Target, a tetratricopeptide repeat family protein from Bacillaceae: MEKLDEPDVHFMLGMSYYQLGSLPHALSSLKRAVELNGDDVDARFQYGLCLAQLEQVDEALNEFRQVVEKDKNHADAFFNLGVAYAYKDQVQLALDSFNQALDIQPGHMLAANGKKTIENALK

Starting nanobody, numbered sequentially along its chain: QVQLQESGGGLVQAGGSLRLSCAASGTTLLIESMGWYRQAPGKEREFVATIANDGSTNYADSVKGRFTISRDNAKNTVYLQMNSLKPEDTAVYYCAVDELGFIPRTYWGQGTQVTVSS

All structures and effects described here come from prediction, and none rests on a binding measurement.

## Design 1: Position 101

Gly101Arg, in CDR3 of the nanobody, is expected to give a weaker binder than the starting design, which serves as the first parent. Gly101 only grazes Phe79, Val83 and Tyr87 of the target. With arginine, the nanobody has no reliable predicted placement, so its new contacts are unknown. A charged group may be poorly suited to this largely nonpolar patch. The starting design remains the parent.

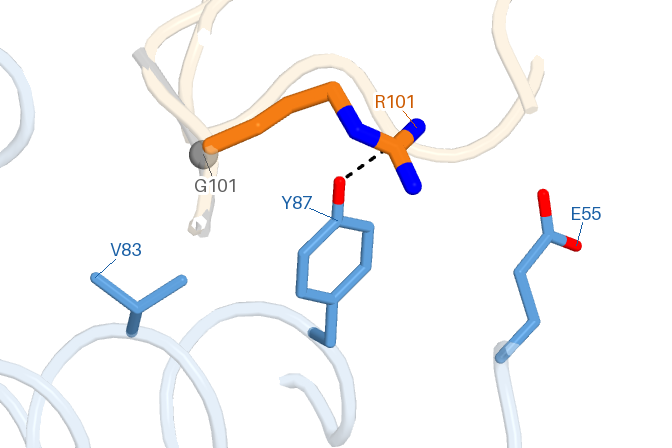
Gly101Arg near target Glu55, Val83 and Tyr87, with the old residue in gray, the new one in orange and the target's residues in blue. Here and below, any dashes link polar atoms that lie close in one sampled model; the discussion ignores those that don't recur across predictions.

## Design 2: Position 100

The design carrying Leu100His is expected to be a weaker binder than the parent. Leu100, in CDR3, rests against target Asn113, whereas the histidine variant finds no well-defined position on the target. Although its partner is polar, leucine may fit by shape in a way that a flat, more polar ring cannot copy. Leucine is retained.

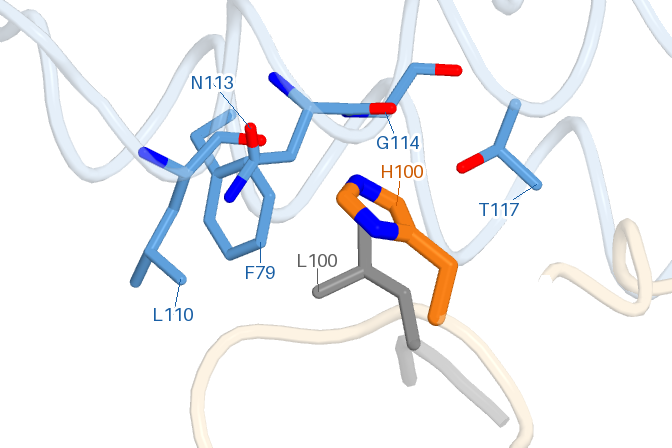
Leu100His, laid onto the parent's pose, beside target Phe79, Leu110, Asn113 and Thr117.

## Design 3: Positions 32, 53 and 101

With Glu32Tyr/Asn53Leu/Gly101Trp, predicted binding is essentially unchanged. In CDR1, Glu32 brushes target Asn113 and Thr117, and tyrosine keeps only the light contact with Thr117. In CDR2, leucine cannot make the hydrogen bond from Asn53 to target Asn120, but it packs against both Asn120 and Thr117. Trp101 lies against target Val57 and Tyr87, so bulk alone does not exclude a residue from this position.

Elsewhere, the nanobody's Leu100 gains contact with target Phe79, its Leu30 loses contact with target Tyr87 and Ile118, and its Glu99 no longer hydrogen-bonds to Tyr87. Gains and losses plausibly cancel, and the parent stays.

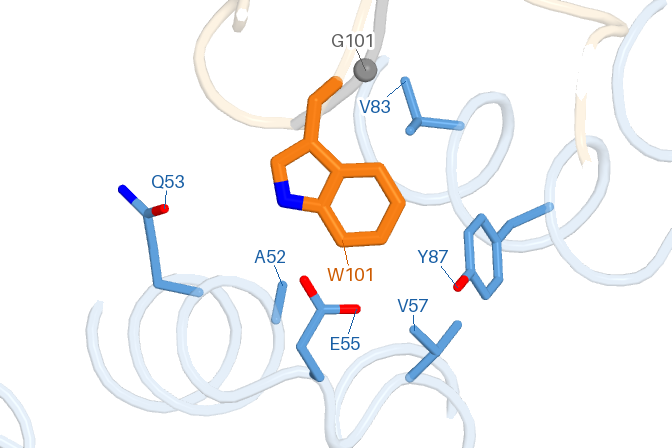
Gly101Trp with target Val57, Val83 and Tyr87 among the surrounding residues.

## Design 4: Positions 29, 30 and 100

A weaker binder is expected from Leu29Val/Leu30Ser/Leu100Met. In the parent, the CDR1 leucines cover a hydrophobic surface of the target: Leu29 meets Ala86, Val91 and Ile118, and Leu30 meets Val83, Ala86, Tyr87 and Ile118. Valine has less reach, and serine is both small and polar, so this surface is probably left poorly covered. Methionine also replaces the leucine that lies against target Asn113. The predicted complex is uncertain, and no single substitution can be blamed. None is kept.

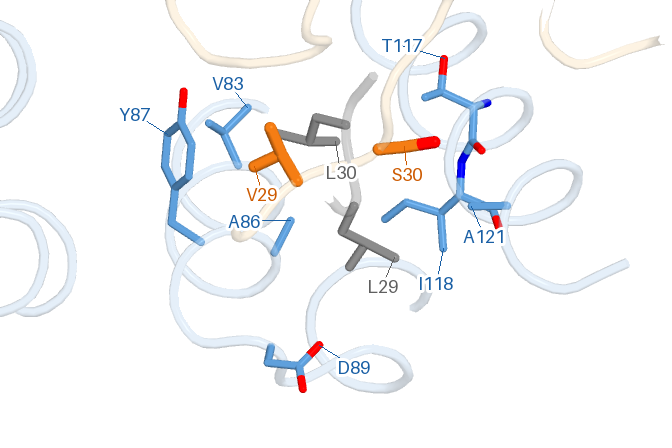
Leu29Val and Leu30Ser, laid onto the parent's pose, facing target Val83, Ala86, Tyr87 and Ile118.

## Design 5: Positions 32 and 102

Glu32Asn/Phe102Tyr is also expected to bind more weakly than the parent. Phe102, in CDR3, sits among target Ala52, Asn80, Val83, Ala84 and Tyr87, while Glu32 makes only glancing contact. The variant has no dependable binding mode. Tyrosine's added hydroxyl may lack room or a hydrogen-bonding partner here, although the change at position 32 could also contribute. The parent is unchanged.

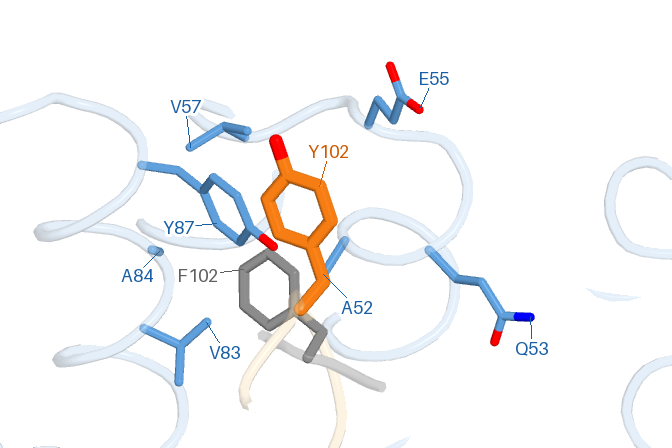
Phe102Tyr among target Ala52, Val83, Ala84 and Tyr87.

## Design 6: Positions 32, 99 and 102

For Glu32Gln/Glu99Lys/Phe102Tyr, the prediction is again a weaker binder. Besides altering the lightly engaged Glu32 and the closely surrounded Phe102, this design removes Glu99, a CDR3 residue that packs against target Tyr87 and hydrogen-bonds to it. No trustworthy complex emerges to show what lysine does instead. Tyr102 is shared with the previous design, which makes it a suspect, but it has not been tested alone. These substitutions are dropped.

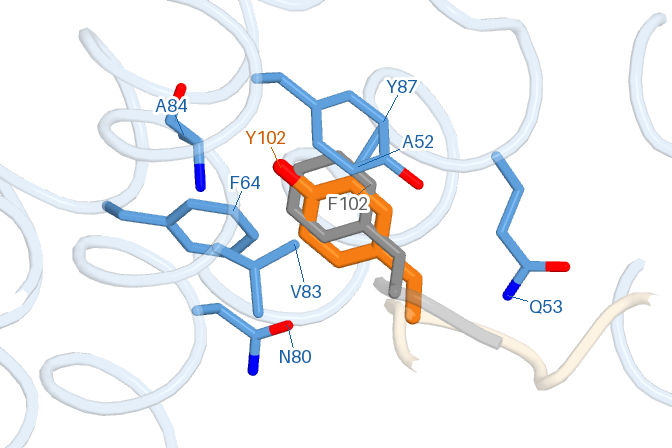
Phe102Tyr with target Ala52, Asn80, Val83 and Tyr87.

## Design 7: Positions 101, 102 and 103

Gly101Ala/Phe102Trp/Ile103His yields what is expected to be a weaker binder. Consecutive CDR3 residues change together: the glycine that skims the target gains a methyl group, the phenylalanine becomes a larger ring system, and the isoleucine lying against target Gln53 becomes more polar. The nanobody's placement is no longer clear. Crowding or an altered loop shape could be responsible, and the parent is kept.

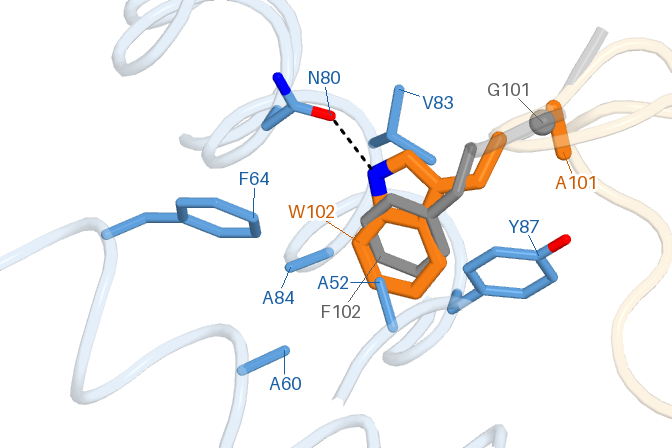
Gly101Ala and Phe102Trp near target Ala52, Asn80, Val83 and Tyr87.

## Design 8: Positions 29 and 32

Relative to the parent, Leu29Ser/Glu32Ile is expected to be a weaker binder. Serine is too short and polar to reproduce leucine's packing against target Ala86, Val91 and Ile118, and isoleucine removes the charge beside target Asn113 and Thr117. The prediction settles on no firm arrangement. Together with design 4, this suggests that position 29 needs a sizeable hydrophobic side chain, though neither design isolates it. Both parent residues stay.

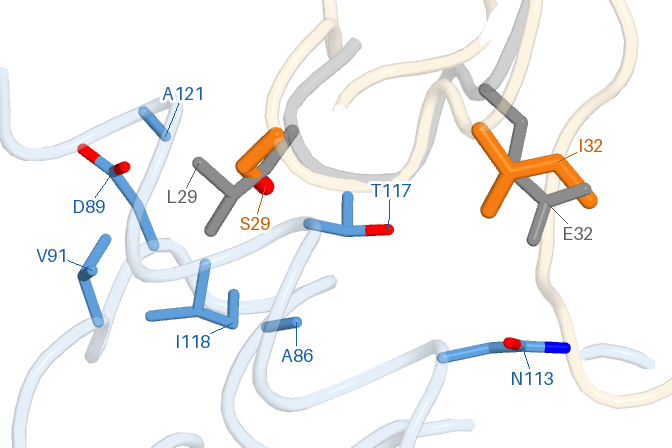
Leu29Ser and Glu32Ile beside target Ala86, Val91, Asn113, Thr117 and Ile118.

## Design 9: Positions 100 and 102

Leu100Met/Phe102Ile is predicted to weaken binding. Both substitutions preserve hydrophobicity but change shape: a flexible, unbranched chain replaces the leucine against target Asn113, and a β-branched chain replaces the ring against target Val83 and Tyr87. The resulting complex is too uncertain to interpret. Nonpolar character alone appears insufficient for at least one of these positions, and neither change is adopted.

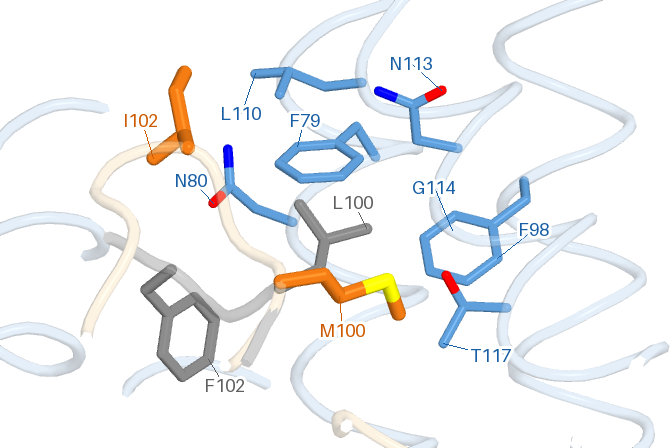
Leu100Met and Phe102Ile, laid onto the parent's pose, near target Phe79, Asn80, Leu110 and Asn113.

## Design 10: Position 102

The design carrying Phe102Gln is expected to be a stronger binder than the parent. Glutamine gives up the ring's contacts with target Ala52, Val83, Ala84 and Tyr87. It packs instead against Leu49 and forms a hydrogen bond to Asn80, which phenylalanine could only lean on. A slender chain ending in an amide probably reaches this polar partner in a way that tyrosine, tryptophan and isoleucine do not.

Other nanobody residues gain as well: Leu100 meets target Phe79, Gln1 packs against target Glu55, and Arg105 hydrogen-bonds to the backbone of target Gln53. This design becomes the parent.

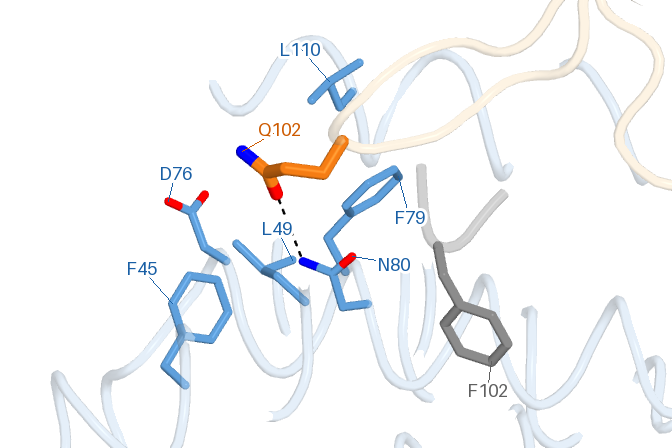
Phe102Gln, with the old binder laid onto the new pose, near target Leu49, Phe79 and Asn80.

## Design 11: Positions 53 and 99

Asn53Ser/Glu99Arg is expected to bind about as well as the new parent. There, the nanobody's Asn53 hydrogen-bonds to target Thr117 and Asn120, and the shorter serine keeps only its bond and packing with Asn120. Arg99, despite the reversed charge, packs against target Tyr87 and hydrogen-bonds to it as glutamate does. The backbone of the nanobody's Gln1 gains a hydrogen bond to target Glu55, and Leu29 gains contact with target Ile118. With no clear net benefit, the pair is not carried forward.

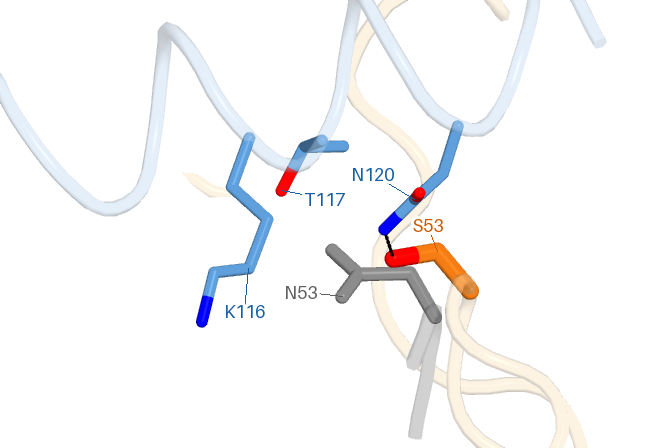
Asn53Ser beside target Lys116, Thr117 and Asn120.

## Design 12: Positions 27, 53 and 99

With Thr27Ser/Asn53Ser/Glu99Arg, the nanobody is expected to be a much stronger binder. Ser27, in CDR1, preserves threonine's packing against target Tyr87 and adds a hydrogen bond to that residue's backbone. Ser53 again holds target Asn120 but not Thr117, which now hydrogen-bonds to the nanobody's Glu32. Arg99 still lies against Tyr87 but trades its hydrogen bond for a salt bridge to target Glu55, an interaction that glutamate could not make. The nanobody's Leu30 extends its contacts to target Phe98 and Gly114.

Only Thr27Ser separates this design from the previous one, so it accounts for the difference in this background. Losing a methyl group may let CDR1 settle more closely, but whether that would help without the other substitutions is untested. All three pass into the new parent.

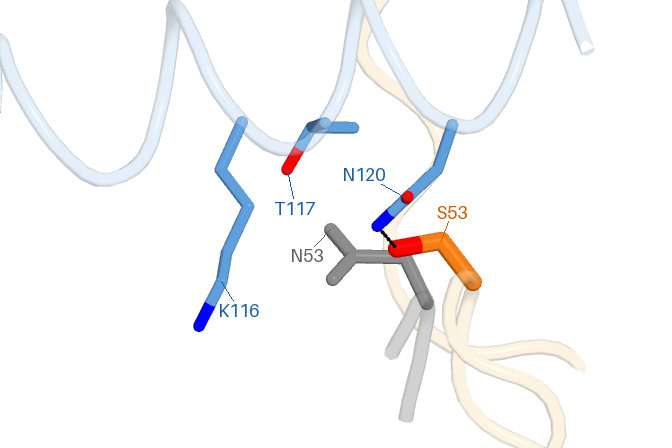
Asn53Ser, one of this design's substitutions, with target Lys116, Thr117 and Asn120.

## Design 13: Position 104

Pro104Ile makes no appreciable difference to predicted binding. Neither proline nor isoleucine at this CDR3 position maintains contact with the target, and the loop apparently does not depend on proline's rigidity. The parent stays as it is.

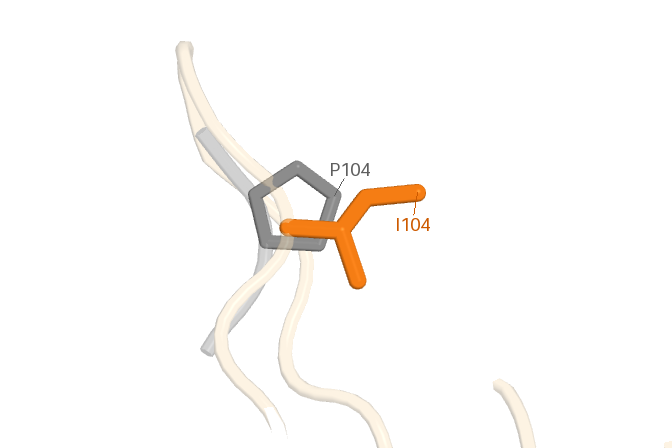
Pro104Ile, with no target residue close enough to be drawn.

## Design 14: Positions 27 and 100

A much weaker binder is expected from Ser27Trp/Leu100Ser. In the parent, Ser27 fits against target Tyr87 and bonds to its backbone. Leu100 packs against target Asn113 and Thr117 and also makes a backbone hydrogen bond with Tyr87. The variant cannot be placed with confidence. Tryptophan may crowd a site suited to a small residue while serine removes leucine's packing, but the effects cannot be separated. Both are discarded.

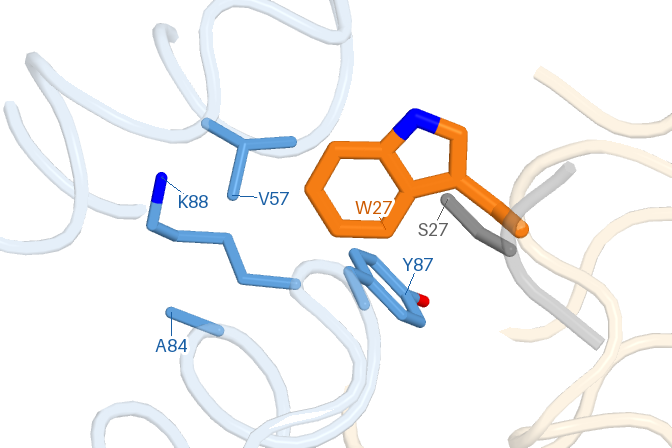
Ser27Trp, laid onto the parent's pose, near target Val57, Ala84, Tyr87 and Lys88.

## Design 15: Positions 104 and 107

Pro104Ile/Tyr107Trp is expected to be a stronger binder than the parent. Position 104 still makes no lasting contact, and since Pro104Ile alone is neutral, the gain points to Tyr107Trp. In CDR3, Tyr107 hydrogen-bonds to target Glu55, whereas tryptophan lays its broader ring against that residue. Arg99 regains its hydrogen bond to target Tyr87.

There are losses too. Ser27 no longer bonds to the backbone of Tyr87, and Arg105 loses its bond to the backbone of target Gln53 and its packing against Glu55, while keeping the salt bridge. The contacts alone do not clearly explain the improvement. Both substitutions are kept.

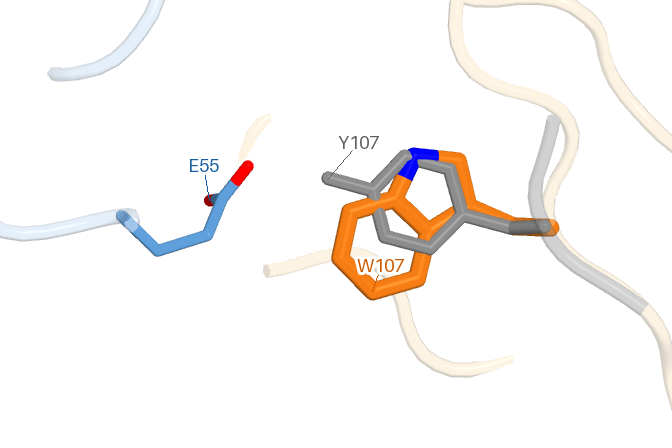
Tyr107Trp beside target Glu55.

## The resulting nanobody

The best design overall is design 15, which carries Thr27Ser/Asn53Ser/Glu99Arg/Phe102Gln/Pro104Ile/Tyr107Trp. Its interface is predicted with confidence, and it is expected to be a much stronger binder than the starting nanobody.

Final sequence: QVQLQESGGGLVQAGGSLRLSCAASGSTLLIESMGWYRQAPGKEREFVATIASDGSTNYADSVKGRFTISRDNAKNTVYLQMNSLKPEDTAVYYCAVDRLGQIIRTWWGQGTQVTVSS

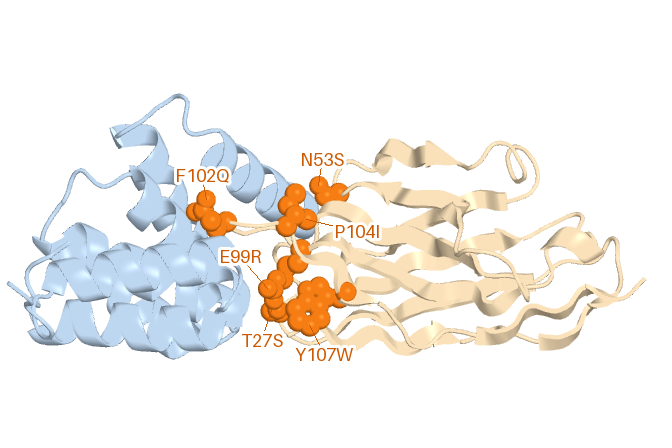
The whole final complex, with the target in pale blue, the nanobody in pale orange and the side chains that differ from the start as orange spheres.

## What the target wants

The predictions favor hydrophobic cover for the target's helical surface around Val83, Ala86, Val91, Phe98 and Ile118, supplied by nanobody Leu29 and Leu30. They also favor leucine at position 100, against target Asn113 and Thr117. Target Tyr87 is a hub, contacted from nanobody positions 27, 30, 99 and 100, and a small serine at 27 is preferred, at least alongside Ser53 and Arg99.

Polar partners complete the interface. Glutamine at nanobody position 102 suits target Asn80 and Leu49. The target's acidic loop residue Glu55 is served by arginines at 99 and 105 and a tryptophan at 107. Nanobody Glu32 hydrogen-bonds to target Thr117, while Ser53 and the framework residue Asn73 bond to target Asn120. Position 104 accepts proline or isoleucine.

The predictions disfavor arginine at 101 and histidine at 100, each tested alone. On the less certain evidence of combined substitutions, they also argue against shrinking the leucines at 29, 30 and 100, placing a bulky ring at 27, or using tyrosine, tryptophan or isoleucine at 102.